The starting design is a 66-residue minibinder that lays its helices across a largely helical face of a bacterial adenylyl-sulfate kinase. All structures and binding effects described here are predicted by computation, and none has been measured.

Target sequence: MAAARGFTLWFTGLSGAGKSTLASRVSAELVERGLLVEQLDGDVVRTHLSKGLGFSKEDRDANIERIGWVASRLTRAGAAVVVSAISPFAEARGRARAMVSEHGTFVEIHVATPLETCVERDVKGLYKRALAGEIADFTGVSSPYEEPEQPELRLDTSGMTPEESTARVLARLAELSLLPAPPSP

Starting design: SNLNLEGKTPEEREELRKETEKDLAYVERVIEMHDNGEYDSPDDQIIVLRIAKFLRKQFKEDLKDL

A model of the two together, with the target as the first chain:
């Protein structure tokens, strides 16, 4: 019998846009639906799978390609893979999409919270430091973010509750036939 | 194994086998590094190690079919 196919749900967007919170909430919902879920946080994966890489464009792209490699193999194994990473450059996201798509479905979610909102939030103080010139190549300040042109879903979460934005992602997965029915109470 | 081999040529199967062998060697090295050495964070090491062990199992299953 053919085995069930996996998929990768890839959250891209600016630092502070809300990617990790949304990724974690969606992951929890997928687990409750009985999927084998593997969540990959770009910071954690970079520490262990891309150790030794710096922050040049080439190094950041190499990191995204390594995350794509892991996601593709987990997808091949039937997992619902949930990635959260800034992933600012369209070409590297495209290579990750290509790797995953050999084995299952790639679902790109652009968390499109505007830069101004991310700067106001400045949860970790990184924007203050980047605007002061203390951090080189900071996405959205001194390095570009190339917005996805045709993501499977684009969300600005600034006007939504976390429950509302989670529901939007789950609805998109249902439209793509990737979301099992909720378990019976 | 979760592989779909339907319609693959012998050449495509052989390339997939070689790729899977390289992938297996890579995750076995990651596991060995955890067993013999240190990573920067215990929590991060646990997450990476779990994924590497899962993939090791999956690649071994795949190679049985290839």
């Amino acid at each position: 019998m053919a085995a069930a196919r996996g998929f990768t749900l890839w959250f891209t967007g600016l630092s502070g846009a809300g990617k990790s919170t949304l990724a974690s909430r969606v992951s929890a919902e997928l687990v409750e639906r009985g999927l084998l879920v593997e969540q990959l946080d770009g910071d954690v994966v970079r520490t262990h799978l891309s150790k030794g890489l710096g922050f040049s464009k080439e190094d950041r792209d190499a990191n995204i390609e390594r995350i794509g490699w892991v996601a593709s193999r987990l997808t091949r194994a039937g997992a619902a893979v949930v990635v959260s990473a800034i992933s600012p450059f369209a070409e590297a996201r495209g290579r990750a999409r290509a790797m995953v798509s050999e084995h299952g479905t790639f679902v790109e979610i652009h968390v499109a919270t505007p830069l101004e909102t991310c700067v106001e939030r400045d949860v970790k103080g990184l924007y203050k430091r980047a605007l002061a010139g203390e951090i080189a190549d900071f996405t959205g300040v001194s390095s570009p973010y190339e917005e996805p042109e045709q993501p499977e879903l684009r969300l600005d979460t600034s006007g939504m509750t976390p429950e509302e934005s989670t529901a939007r992602v789950l609805a998109r997965l249902a439209e793509l036939s990737l979301l099992p029915a909720p378990p019976s109470p | 194994s979760n592989l779909n081999l339907e319609g693959k040529t012998p050449e495509e199967r052989e390339e997939l086998r070689k790729e899977t062998e390289k992938d297996l060697a890579y995750v076995e090295r990651v596991i060995e590094m955890h067993d013999n050495g240190e990573y920067d964070s215990p929590d991060d090491q646990i997450i990476v190690l779990r994924i590497a062990k899962f993939l090791r199992k999956q690649f071994k299953e795949d190679l049985k079919d290839l």

The binder's third helix sets I51, F54, L55 and Q58 against a nonpolar patch formed by the target's L36, L74 and A77, while its first helix rests D23 and Y26 on the target's W69. Salt bridges flank this area: binder E19 and D23 pair with target R73, binder D62 with target R76, and binder R50 with target E38. Each step edits the binder, starting from the running best.

## Step 1: D44E, F54E, F59A

In the binder's second helix, D44 lies against target H48. In the third, F54 covers target L36, L74 and A77, and F59 leans on target R73. With all three replaced, predicted binding is much weaker, and the model cannot place the binder with confidence. Putting a charge against a nonpolar patch while removing two aromatic rings is a plausible cause, though the edits cannot be judged separately.

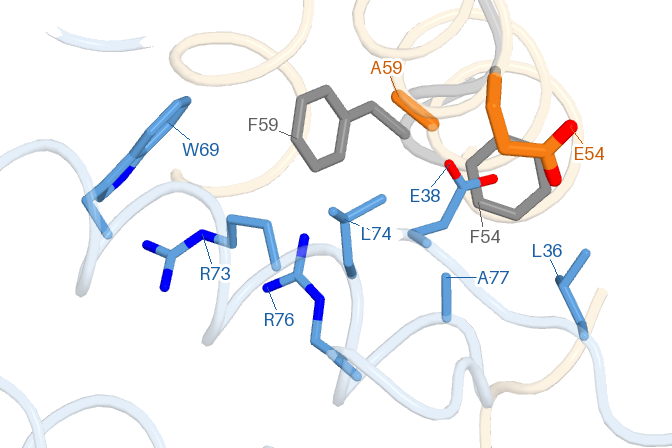
F54E and F59A near target L36, R73, L74 and A77, with old side chains in gray, new ones in orange and target residues in blue. Each close-up shows one of several predicted models, with close polar atoms joined by dashes; some don't hold up in repeat predictions, and the text doesn't count them.

## Step 2: Q58H

Binder Q58, in the third helix, rests on target A77. As a histidine, it makes the modelled interaction weaker. The ring still touches A77, but binder N2 loses a hydrogen bond to the backbone of target A4. The stiffer side chain may shift the binder a little, although the local contact shows no obvious fault.

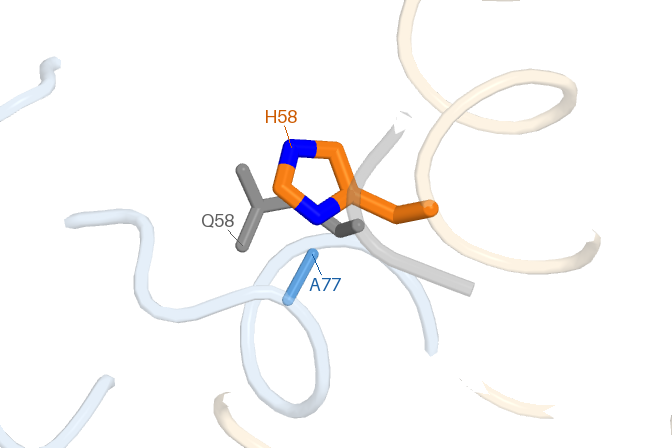
Q58H beside target A77.

## Step 3: L3M, T20S, L55I

L3, in the binder's opening loop, lies along target R76, and T20, in the first helix, hydrogen-bonds to the same arginine. L55, in the third helix, fits against target R73 and L74. Computed binding goes down sharply, and no reliable arrangement of the complex emerges. Each edit is chemically mild, but together they alter two partners of R76 and branch position 55 closer to the backbone, which may spoil a close fit.

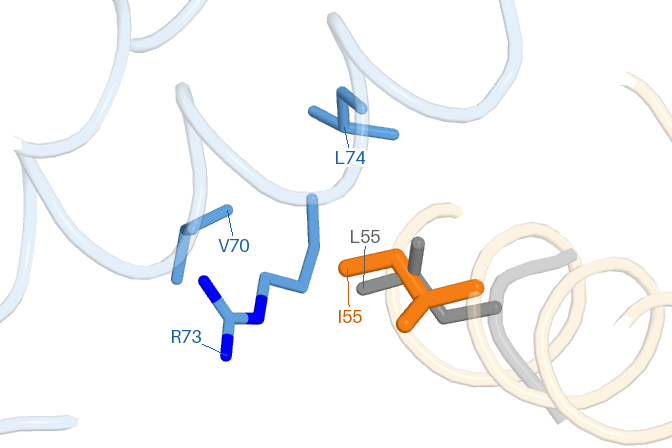
L55I next to target V70, R73 and L74.

## Step 4: E19R

Binder E19, in the first helix, forms a salt bridge with target R73. Reversing its charge is computed to be unfavorable. The new arginine finds a partner in target E102, but it also sits near the positive R73, and the bond from binder N2 to target A4 disappears. The new ion pair apparently does not make up for turning an attraction into a repulsion.

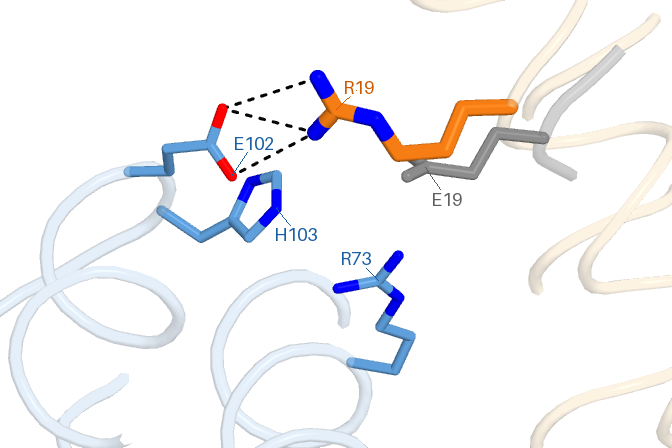
E19R among target R73, E102 and H103.

## Step 5: V48P, L49R, D65E

V48, in the loop before the binder's third helix, touches target H48. L49 and D65, within that helix, have no lasting contact with the target. Predicted binding is stronger, and all three edits are carried into the running best.

None of the new side chains holds a steady contact, so the gains appear elsewhere. Binder Y26 now hydrogen-bonds to target R66, binder D44 forms a salt bridge with it, and binder V27 settles on target W69. Proline restricts the backbone and may set the loop in a shape that presents its neighbors better, but no edit here can take the credit alone.

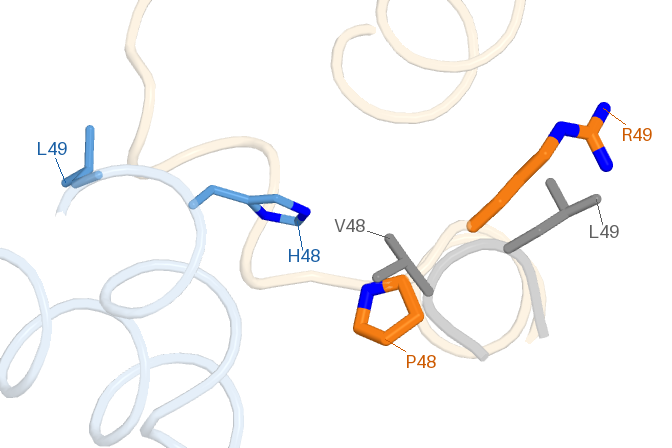
V48P and L49R with target H48 and L49.

## Step 6: A25V, I46A, Q58K

Binder A25, in the first helix, has no regular partner on the target. I46, in the second, now nestles among target V45, N63, R66 and I67, and Q58 rests on target A77. The modelled interaction gets weaker.

V25 stays out of contact and K58 keeps A77, but A46 reaches only R66. Binder Y26 and D44 also lose their polar links to that arginine. Shrinking a well-enclosed side chain is the likeliest cost, though the other edits may contribute.

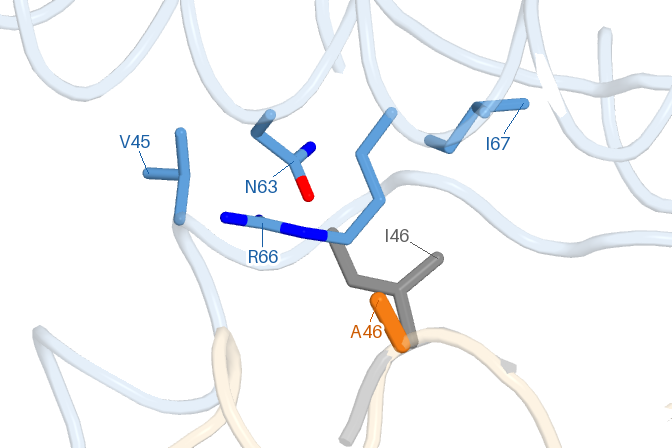
I46A amid target V45, N63, R66 and I67.

## Step 7: Q58H

The glutamine on target A77 is again exchanged for histidine, now in the design from step 5. Computed binding goes down. H58 keeps its contact with A77, yet binder V27 leaves target W69, and binder D43 and D44 let go of target R66. As in step 2, the losses lie away from the edit, which suggests a change in how the whole binder sits.

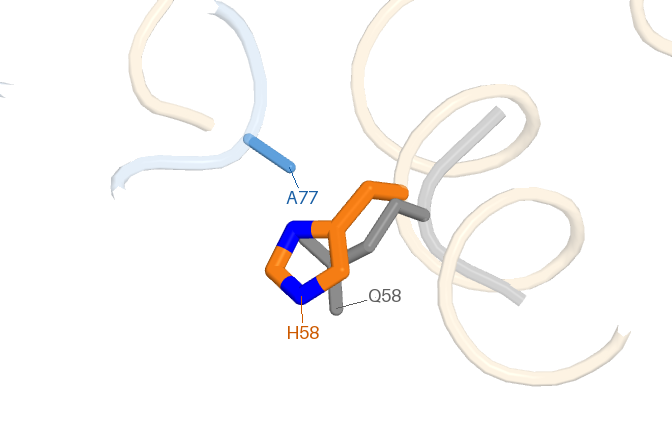
Q58H against target A77.

## Step 8: D44T

Binder D44, in the second helix, is salt-bridged to target R66. Replacing it with a neutral threonine is computed to be favorable, and T44 joins the running best.

The threonine has no steady contact, but the neighboring binder D43 takes over the salt bridge. Binder Q45 now meets target V45, and binder F59 reaches target W69, while binder Y26 gives up its bond to R66 and binder I47 leaves W69. One acid seems to be enough for this arginine, and removing the adjacent charge may let the helix settle more comfortably.

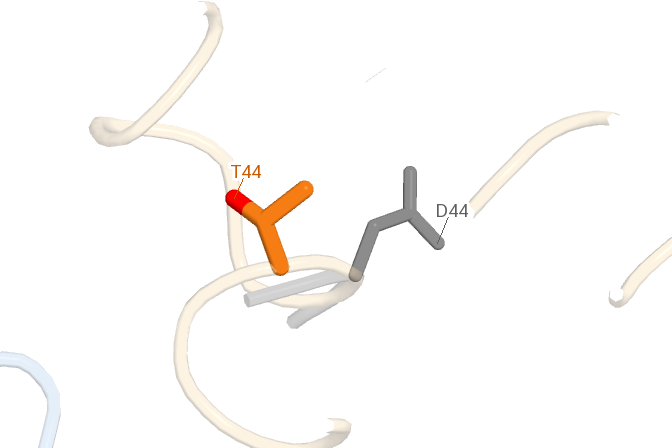
D44T, with the old binder laid onto the new pose and no target residue close enough to be drawn.

## Step 9: I51A

Binder I51, in the third helix, presses on target L74. When it is cut back to alanine, predicted binding is much weaker. A51 only grazes target E38, and binder T20 loses its hydrogen bond to target R76, although binder P48 gains a contact with target L40. A methyl group is probably too short to cover L74, leaving a gap in the nonpolar center of the interface.

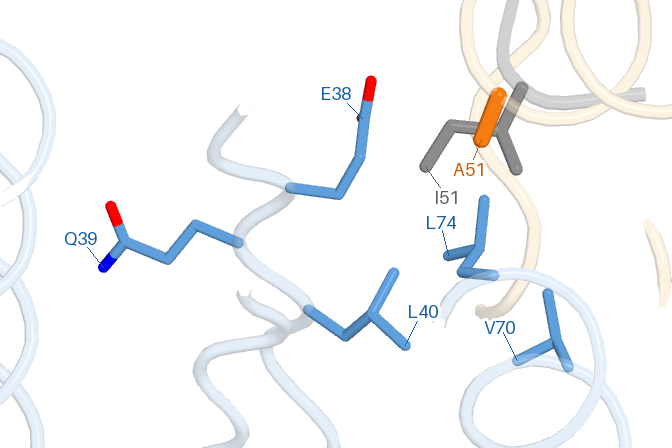
I51A facing target E38, L40, V70 and L74.

## Step 10: Q45N

Binder Q45, in the second helix, lies against target V45. Asparagine offers the same amide on a chain one carbon shorter, and with it the modelled interaction gets weaker. N45 loses the valine and merely brushes target K51, so the length of glutamine appears to matter here.

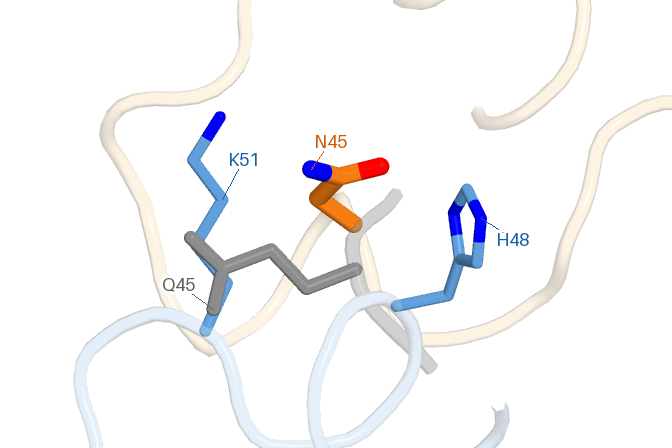
Q45N near target H48 and K51, with the old binder laid onto the new pose.

## Step 11: E19D, I46F, L55A

Binder E19 pairs with target R73 while lying close to the like-charged target E102. Binder I46 sits among target N63, R66 and I67, and binder L55 covers target R73 and L74. Computed binding goes down steeply, and the binder's position becomes uncertain. A shorter acid, a bulky ring in a snug site and a trimmed leucine could each do harm, and this variant cannot tell them apart.

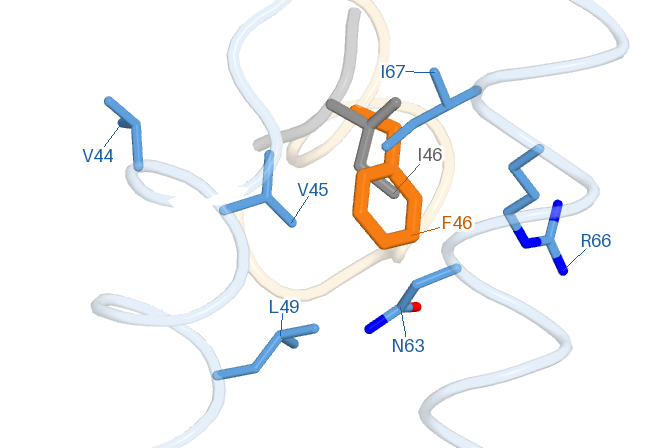
I46F surrounded by target V44, V45, N63, R66 and I67.

## Step 12: E19K, I51W, F59M

These edits replace the binder glutamate paired with target R73, the isoleucine on target L74, and the phenylalanine spanning target W69 and R73. The combination is computed to be strongly unfavorable.

K19 finds no stable partner, and M59 keeps both old contacts. W51 spreads over target E38, Q39, L40, V70 and L74 and hydrogen-bonds to E38, but binder L3 and T20 come away from target R76. The large ring may pry the binder out of position, and the lost salt bridge may add to the cost. A residue can gain contacts while the design as a whole fares worse.

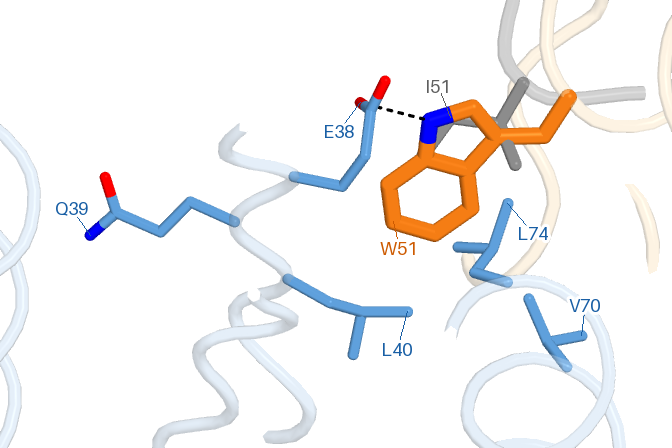
I51W against target E38, Q39, L40, V70 and L74.

## Step 13: L3V, Y26W, F59M

Binder L3 lies along target R76, Y26 rests on target W69, and F59 touches both W69 and target R73. With these edits, predicted binding is weaker. W26 extends to target R66 as well as W69, but V3 scarcely reaches R76, M59 keeps only W69, and binder E19 loses its salt bridge to R73. The loosened hold on R73 and R76 probably outweighs the additions, which include a hydrogen bond from binder Q58 to the backbone of R73.

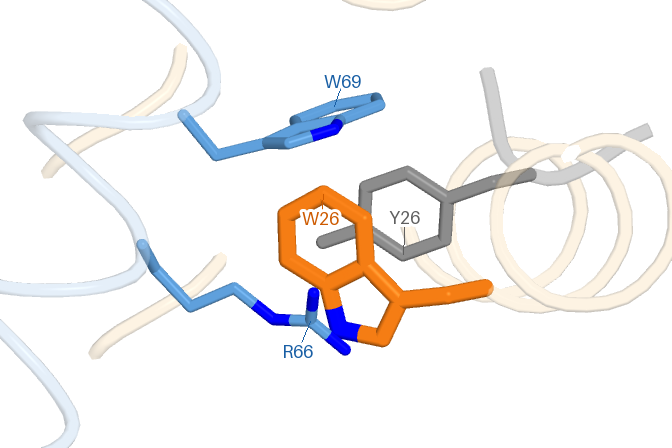
Y26W beside target R66 and W69.

## Step 14: V27N, I46M, Q58F

Each binder helix receives an edit: V27 touches target W69, I46 sits among target N63, R66 and I67, and Q58 lies on target A77. The modelled interaction gets much weaker, with no trustworthy placement of the binder. A polar amide against tryptophan, a more flexible chain at 46 and a large ring at 58 are all possible causes, and there are no dependable contacts to decide among them.

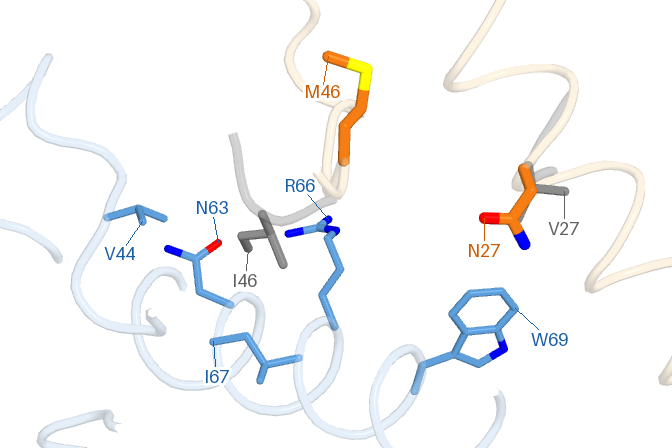
I46M and V27N near target N63, R66, I67 and W69, with the variant laid onto the earlier design's pose.

## Step 15: P42D, D43Y, Q58E

In the binder's second helix, P42 lightly touches target N63 and R66, and D43 holds the salt bridge to R66. Binder Q58 rests on target A77. Computed binding goes down by a wide margin.

D42 takes up the salt bridge, Y43 makes no lasting contact, and E58 stays on A77, while binder Q45 slips off target V45. The contacts explain so large a drop poorly. Losing the proline may loosen the helix, and a charge beside alanine may be costly.

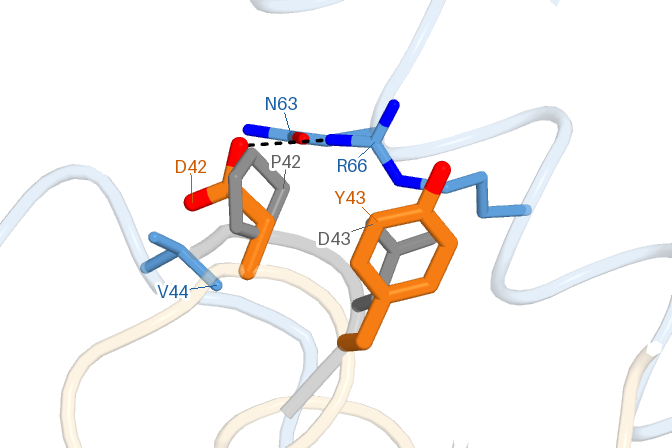
P42D and D43Y by target V44, N63 and R66.

## Step 16: I46L, L55M, D62E

Binder I46 fits against target N63, R66 and I67, L55 against target R73 and L74, and D62, in the third helix, pairs with target R76. Predicted binding is far weaker.

L46 adds target G42 and V45 to its contacts, and E62 bridges both R73 and R76. However, M55 trades L74 for target W69 and V70, and binder L3 and T20 lose R76. Those two contacts also vanish in step 12, which suggests that even similar side chains can move the binder enough to disturb this edge.

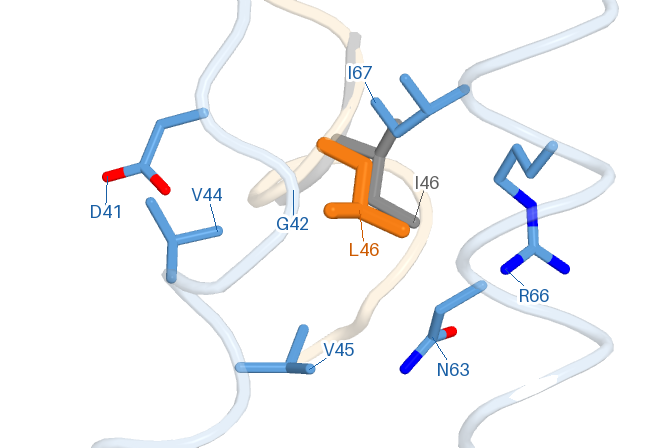
I46L among target G42, V45, N63, R66 and I67.

## What the target wants

The best design overall comes from step 8 and carries D44T, V48P, L49R and D65E. Its predicted binding is much stronger than that of the starting design, and its interface is modelled with confidence.

Final design: SNLNLEGKTPEEREELRKETEKDLAYVERVIEMHDNGEYDSPDTQIIPRRIAKFLRKQFKEDLKEL

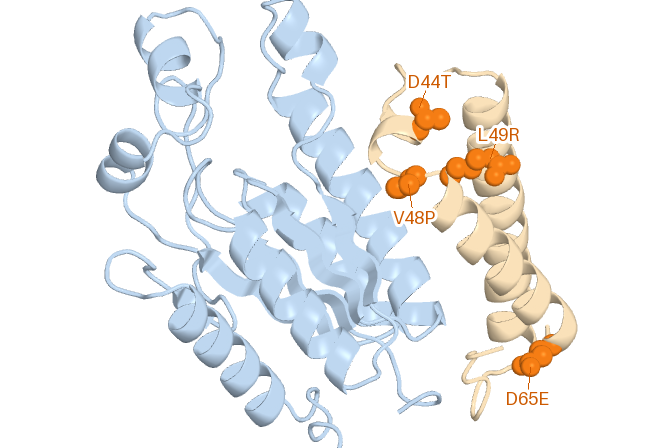
The final complex, with the target in pale blue, the binder in pale orange and the side chains that differ from the start as orange spheres.

The predictions favor a closely fitted nonpolar center, with binder I51, F54 and L55 over target L74, and binder Y26, V27 and F59 around target W69. The clearest evidence is at position 51, where alanine is too small. Isoleucine at 46 appears to suit the site by target N63, R66 and I67, although its replacements, like those at 54 and 55, are tested only alongside other edits. Glutamine is preferred to asparagine at 45 and to histidine at 58.

Around this center, the predictions favor charges that complement the target: binder D43 for target R66, E19 and D23 for target R73, D62 for target R76, and R50 for target E38. Binder L3 and T20 complete the hold on R76. The retained edits make no steady contacts themselves and seem to help by positioning other residues, with a neutral threonine at 44 preferred to a second aspartate. The changes to avoid are a positive charge at 19, trimming the central nonpolar side chains, and gaining local contacts at the expense of those with target L74, R73 and R76.